# Designing a minibinder against an HTH Mu-type domain-containing protein

The target is an HTH Mu-type domain-containing protein from Enterobacteriaceae.

Target sequence: MVADKEWYTASELTGLPGLAGDKSSINRKANREDWMRRQKKGTRGVAFEFHISSFPTETQEALGGYAGNVEGNENNEIDLDALQKIIEAVEILVSQRRRTISANTKAKIIVLIYKSFKKQGVMDNSFINDVIELVA

Starting binder sequence: SEEEKEEKRIINFYTLIFYLASIRYITAELVNKIKKQLEKNGLTKEAEELKKIYREYVAKGGKDKSAFKLKLFKLVGNDDKAMEVVVNVLLQ

Co-folded model of the target and the binder:
Amino acid sequence: MVADKEWYTASELTGLPGLAGDKSSINRKANREDWMRRQKKGTRGVAFEFHISSFPTETQEALGGYAGNVEGNENNEIDLDALQKIIEAVEILVSQRRRTISANTKAKIIVLIYKSFKKQGVMDNSFINDVIELVA
Amino acid sequence: SEEEKEEKRIINFYTLIFYLASIRYITAELVNKIKKQLEKNGLTKEAEELKKIYREYVAKGGKDKSAFKLKLFKLVGNDDKAMEVVVNVLLQ
């Protein structure tokens, strides 16, 4: 599902995953976290809309984000394809930096990255490739 | 020791890249945490630039997460102090 709507009122946000069920709590969170906002079209005074990119991850997902990893994909199996891609990206970056890295340090890095991937379930390959090109 | 500092620097560099790559959504909470920590560490120019980068991301519809991540990487990836600040937030 792809969301075309970007701007939401506090009323529209009540009860969504990751957000409180009342407007006052939502407005307090928006102020505390400095949410991106605009004055609602056709109103004057203090009526505001908030941009979707400000909301918690759960909320952005509920409003039209990609479904991502579902419960069925949370098993303990090693994701060999992801591990191979991580190792490859690390080796490319290590080679480009032309800095000697001990095998132990490299292993620590790979383990940390894989643990993060398993926890988050996402790896932004476009960003990684952009970094590889940038530091080349 | 200098060897330990260099190893930490290297680990921070890869942690920055791949933890940014693992972020599903850019959120106000994350940006605000990074901004505040940069400010606490005397990195006010970087904190203001982060705010600008986030505004640009929002202005373009809040859709190009990779562009945001690349700009954040460029902002802090060559400054050991800034990089450590951001990595510490990401590891939380």

All structures and effects on binding here are computed, not measured, and reflect how a structure prediction judges the interface.

1. The starting design is the first reference. I10L changes a residue in the binder's helix 1 that rests against target R99 and I101. The variant comes out behind in the prediction and is dropped. Leucine keeps I101 but loses R99, suggesting that shape matters here as well as hydrophobicity.

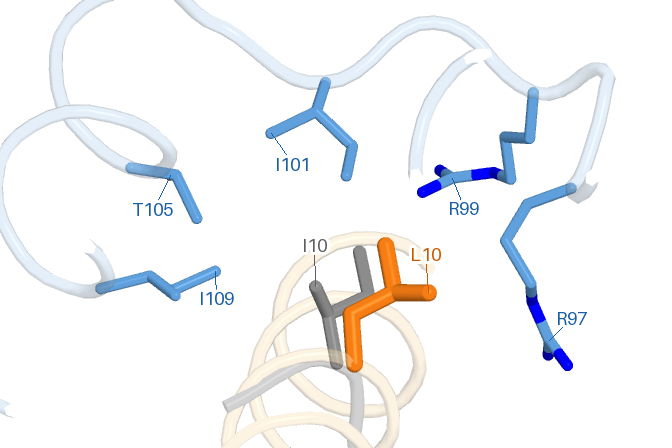
I10L near target R99 and I101, with the old side chain gray, the new one orange and target residues blue. These views use one predicted model apiece and draw its polar contacts as dashes; some don't hold up in repeat predictions, and the text doesn't count them.

2. G61D replaces a loop glycine that grazes target E6 and H51. Predicted affinity is about the same, and the reference stays. Aspartate meets target W7 while binder Y25 loses contacts, so gain and loss may cancel.

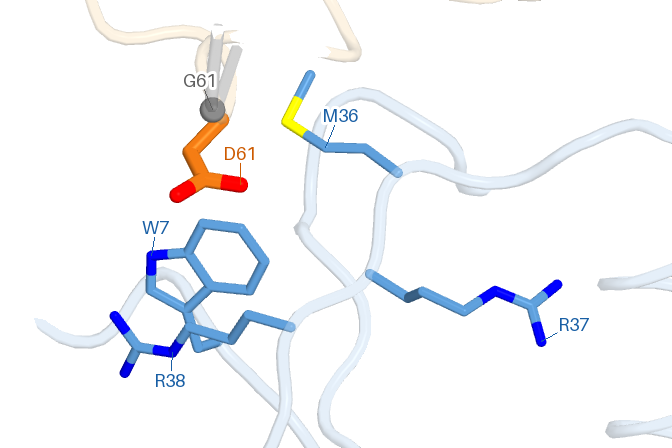
G61D near target W7 and M36, with the old binder laid onto the new pose.

3. A28G removes a helix 2 methyl group that touches target W35 and S54. The prediction is essentially level, and the swap is not kept. The backbone hydrogen bond to S54 survives, so the methyl probably adds little.

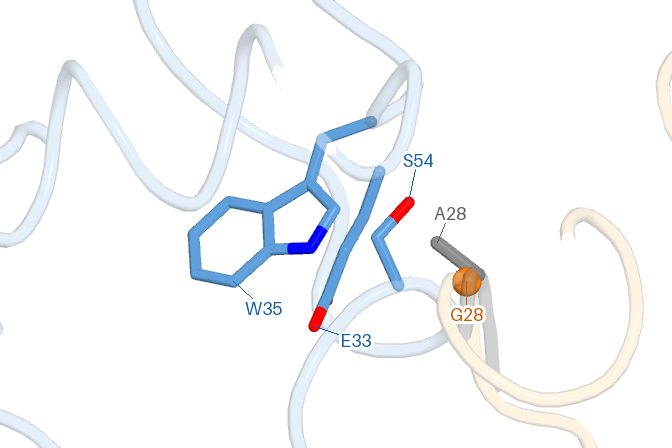
A28G beside target E33, W35 and S54.

4. F18L+Y19I+A21G+L70K alters helices 1 and 4. In helix 1, F18 sits among target A89, V90, L93, I113 and I128, and Y19 touches target S116. A21 contacts target M123, F127 and I128 and makes a backbone hydrogen bond with D124. In helix 4, L70 meets target F127 and D130. The set is predicted to boost binding and becomes the reference. L18 now contacts target A89, L93, I113 and V131, I19 reaches I113, and G21 makes only glancing contact. K70 forms a salt bridge and a hydrogen bond with target E133 and lies against L134. Hydrophobic repacking and the new charge pair plausibly help, but no swap can be credited alone.

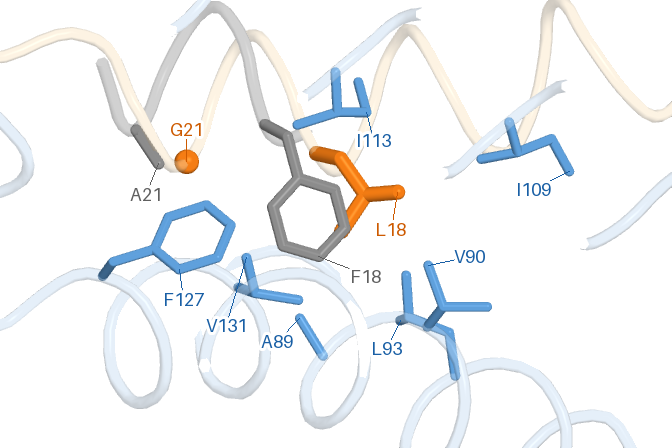
F18L and A21G among target A89, L93, I113, F127 and V131.

5. E6I+I17W+G21R+L91Y changes helices 1 and 5. Binder E6 pairs with target R99, I17 contacts target L93, L134 and V135, and G21 skims the target around F127 and V131. In helix 5, the backbone of L91 hydrogen-bonds to target K119. Predicted affinity is far lower, and the reference stands. No reliable pose emerges. Bulky tryptophan and arginine may crowd the hydrophobic surface, though any of the swaps could be responsible.

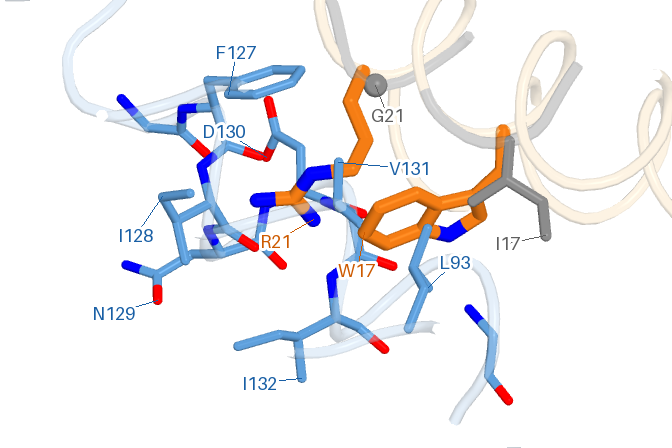
I17W and G21R laid onto the earlier pose, near target L93, F127, V131 and V135.

6. E7M+L91Y combines the same helix 5 swap with a change to helix 1's E7, which hydrogen-bonds to target T105 and forms a salt bridge with K108. The pair is predicted to destabilize the complex severely and is discarded. The binder cannot be placed with confidence. Methionine cannot supply the salt bridge, but L91Y, shared with variant 5, is also a suspect.

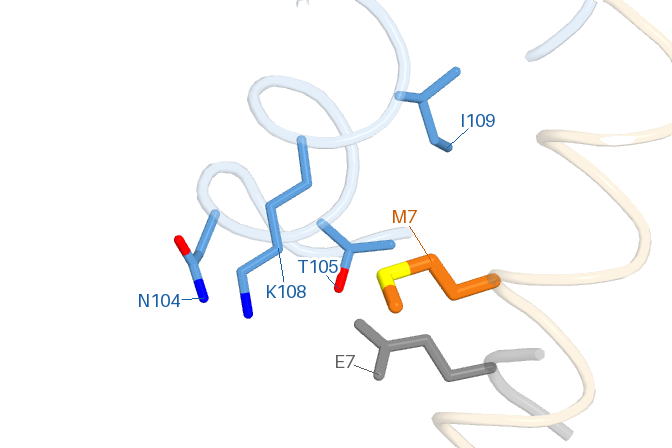
E7M near target T105 and K108.

7. E6D+Y25N shortens the acid paired with target R99 and replaces a loop tyrosine lying on target T57, Q60 and E61. The variant comes out far behind in the prediction, leaving the reference in place. D6 keeps the salt bridge, whereas N25 only brushes E61. Losing the ring's packing is a plausible cause, although the swaps are not separated.

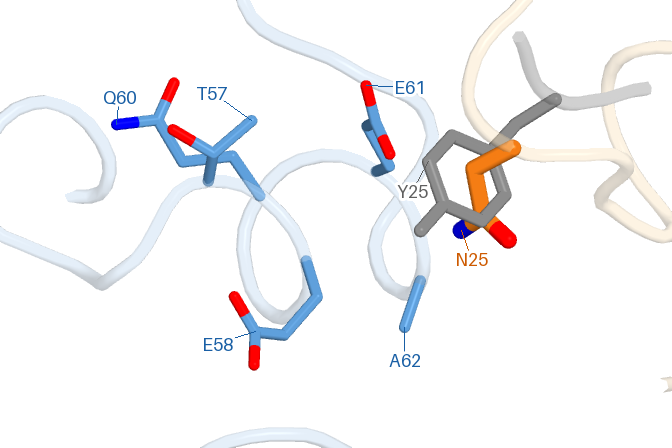
Y25N beside target T57, Q60 and E61.

8. I10Y+K63R enlarges the isoleucine against target R99 and I101 and changes a loop lysine that scarcely reaches target E6. It is predicted to diminish binding sharply and is dropped. Y10 hydrogen-bonds to R99 but leaves I101, and R63 merely grazes target Y66. Taken with I10L, this suggests that isoleucine fits the site particularly well.

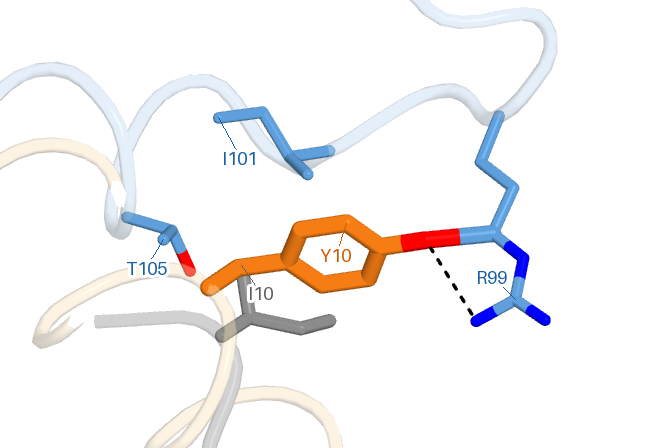
I10Y beside target R99, I101 and T105.

9. L90K puts a charge on a helix 5 residue in faint contact with target S116. Predicted affinity is much lower, so leucine stays. Lysine finds no consistent partner, the pose shifts, and binder E6 loses its salt bridge to target R99. Leucine may support the binder's own fold and so position the interface indirectly.

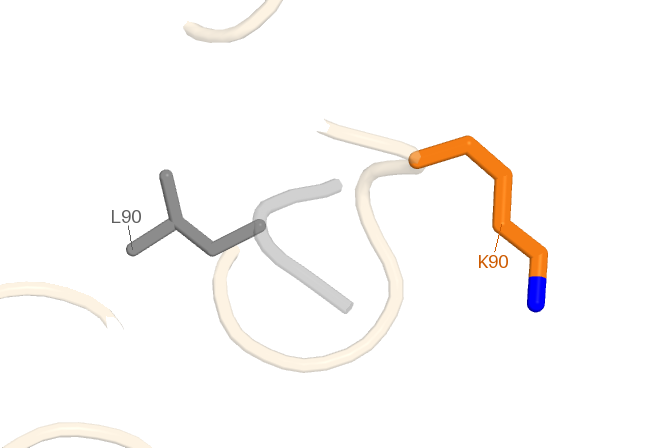
L90K with the old binder laid onto the new pose and no target residue close enough to draw.

10. Y54R replaces a helix 3 tyrosine that leans on target M36 and hydrogen-bonds to S54 and the backbone of S53. The swap is predicted to diminish binding and is not kept. Arginine retains the M36 and S54 contacts but bonds to the backbone of target D34 in place of S53. The rigid ring may suit this site better than a flexible, charged chain.

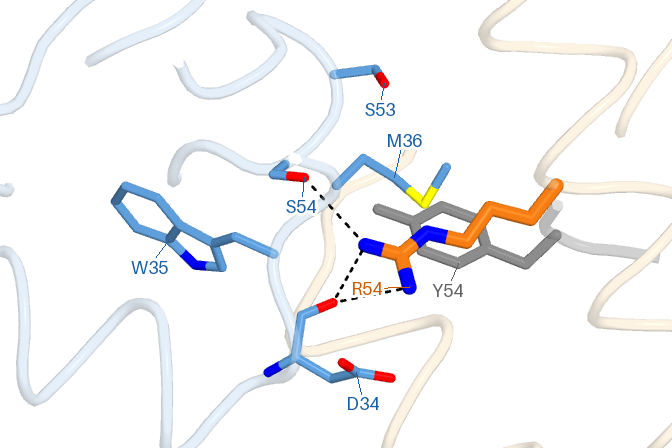
Y54R among target D34, M36, S53 and S54.

11. E6D+Y14W+I26S+K70R alters the binder's salt bridges to target R99 and E133, along with loop residue I26, whose backbone bonds to target Q60. It also replaces helix 1's Y14, nestled among target L93, V94, R97, I101 and I109. The variant falls far behind in the prediction and is set aside. There is no trustworthy pose to inspect. Tryptophan may be too large for the tyrosine's site, but that remains a guess.

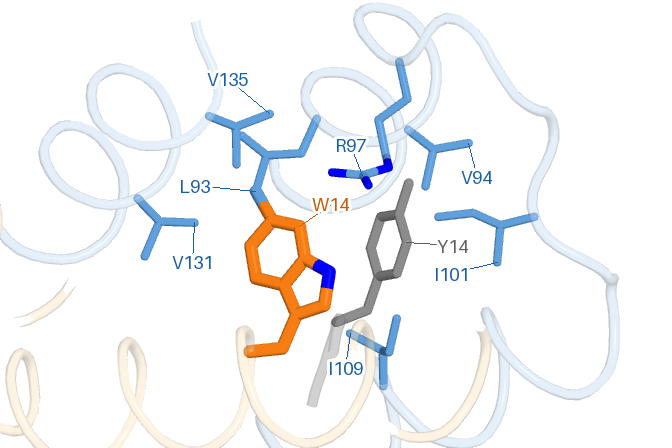
Y14W among target L93, V94, R97, I101 and I109.

12. T15F+L18F+Y25Q+Y54Q adds rings at helix 1 positions that both touch target I113, and removes the tyrosines lying on target Q60 and M36. Predicted affinity is far lower, and the reference holds. F15 meets target L112, I113 and S116, while F18 adds target V90 and F127. Q25 keeps its neighbors, but Q54 loses the tyrosine's hydrogen bonds, and binder R24 loses its salt bridge to target D124. These polar losses may outweigh the added hydrophobic contact.

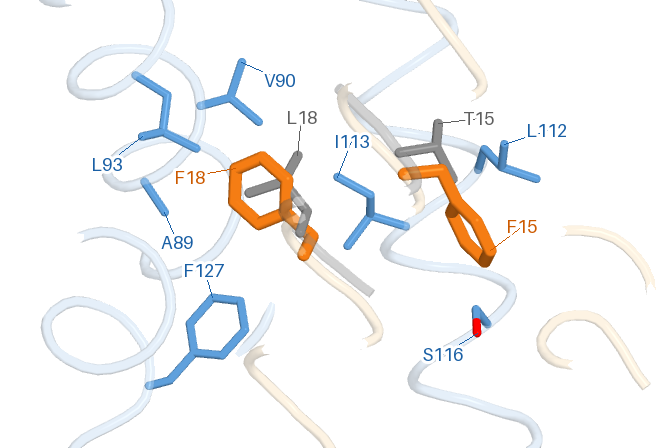
L18F and T15F near target V90, L93, L112, I113 and F127.

13. I19Q+K70L replaces the helix 1 isoleucine on target I113 and the helix 4 lysine paired with target E133. The combination is predicted to destabilize the complex and is dropped. Q19 hydrogen-bonds to target S116, and L70 returns to target F127 and D130. These contacts seem a poor trade for hydrophobic packing and a salt bridge, though each swap's share is unknown.

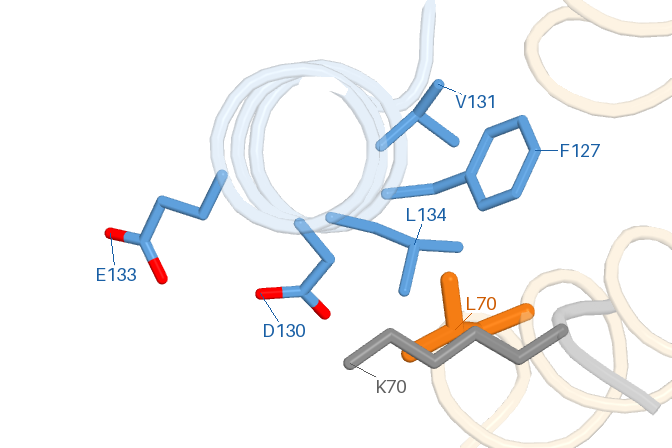
K70L near target F127, D130, E133 and L134.

14. F13R+L18Y changes helix 1, where F13 lies against target R97 and L18 sits among target A89, L93, I113 and V131. Predicted affinity is much lower, and neither swap is kept. R13 moves to target V135, while Y18 gives up L93 and V131 and gains target I128. Repulsion from R97 and a hydroxyl in a nonpolar site could both contribute.

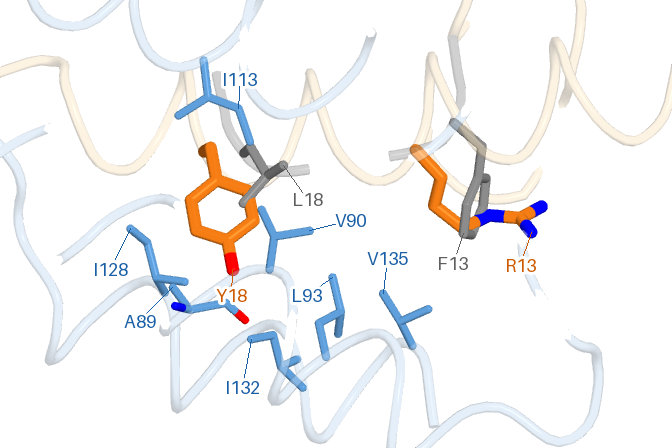
L18Y and F13R near target A89, L93, I113, I128 and V135.

15. L20M changes a helix 1 leucine resting on target L134. It is predicted to diminish binding greatly, so the reference stays. Methionine still touches L134, but binder F73 no longer does, and binder R24 loses its salt bridge to target D124. The local contacts do not explain so large an effect.

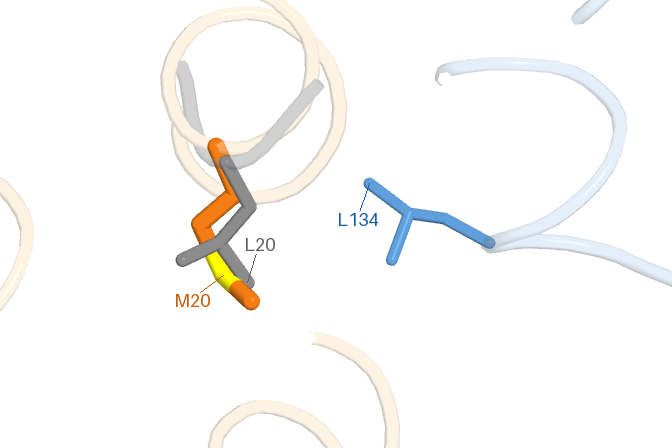
L20M beside target L134.

16. R55K exchanges a helix 3 arginine that contacts target M36. Predicted affinity hardly moves, and arginine is retained. Lysine also reaches M36, so either long, basic side chain appears adequate.

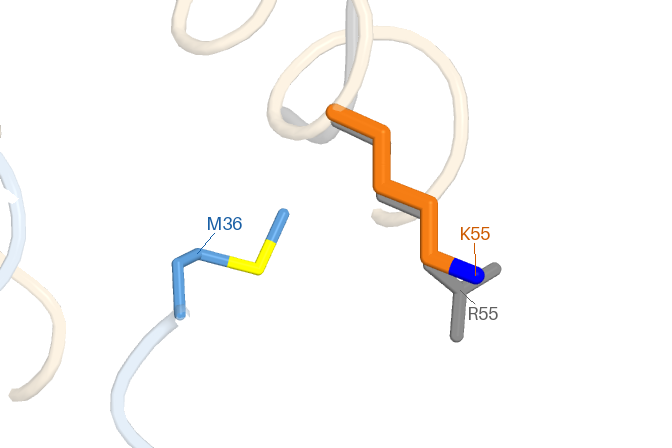
R55K beside target M36.

17. T27S+E29Y changes a loop threonine touching target F55 and P56 and a helix 2 glutamate close to target E33. The variant comes out ahead in the prediction and becomes the reference. Neither new residue holds a lasting contact with the target. Relief of repulsion between the glutamates is a reasonable explanation, but T27S may also contribute.

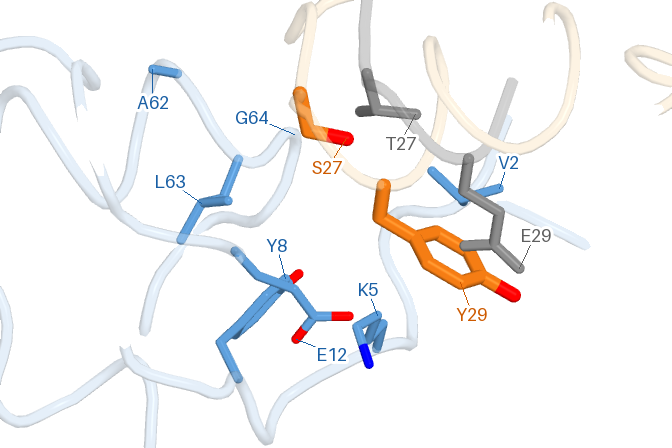
T27S and E29Y with target K5, Y8, E12 and L63.

18. S22M lengthens a small, polar helix 1 residue that touches target F127. It is predicted to stabilize the complex and is carried forward. The pose shifts, and methionine contacts target I113, F117, M123 and F127. Its flexible, nonpolar chain probably fills a hydrophobic pocket that serine leaves mostly empty.

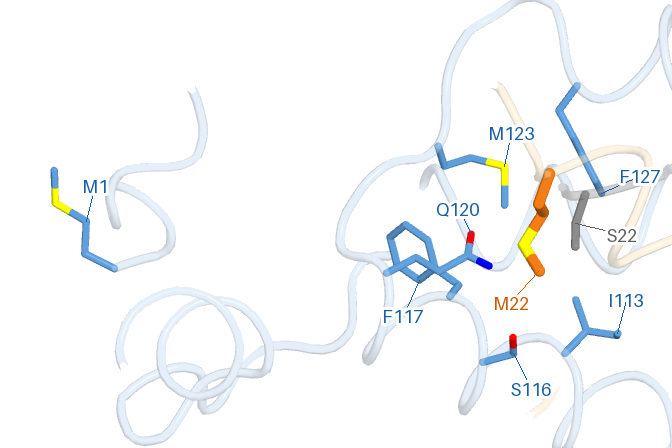
S22M among target I113, F117, M123 and F127.

The best design is variant 18, which carries F18L+Y19I+A21G+S22M+T27S+E29Y+L70K. Its predicted affinity is far higher than the starting design's, and its interface is modelled with confidence.

Final binder sequence: SEEEKEEKRIINFYTLILILGMIRYISAYLVNKIKKQLEKNGLTKEAEELKKIYREYVAKGGKDKSAFKKKLFKLVGNDDKAMEVVVNVLLQ

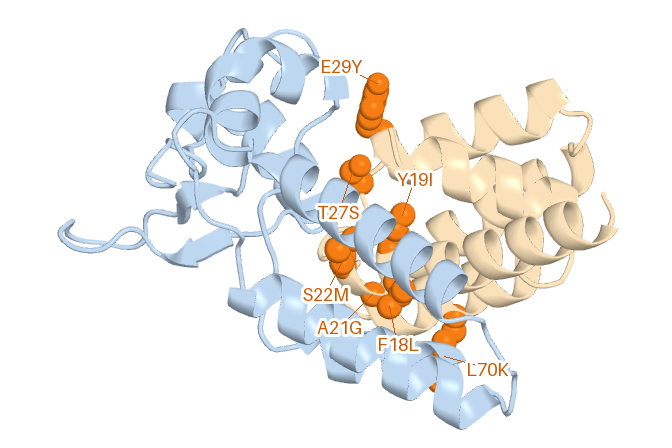
The final complex, with the target pale blue, the binder pale orange and side chains that differ from the start as orange spheres.

The predictions favor a binder that lays a closely fitted hydrophobic helix across target L93, I109, I113, F127, V131 and L134. On that helix, single swaps support isoleucine at 10, leucine at 20 and methionine at 22. Combined swaps suggest, less firmly, aromatic F13 and Y14, aliphatic residues at 17 to 19, and a small residue at 21. Polar partners surround this core: binder E7 pairs with target K108, binder R24 pairs with target D124, and binder S66 and K70 meet target E133.

The predictions also favor keeping the binder's L90, Y54 and probably Y25, although none is a main contact in the final pose, and perhaps avoiding an acid at 29. Variants that add large rings to the core helix or to position 91, or that remove charged partners, fare poorly. Even leucine for isoleucine, or methionine for leucine, can lower predicted affinity, so side-chain shape appears to matter as much as chemical class.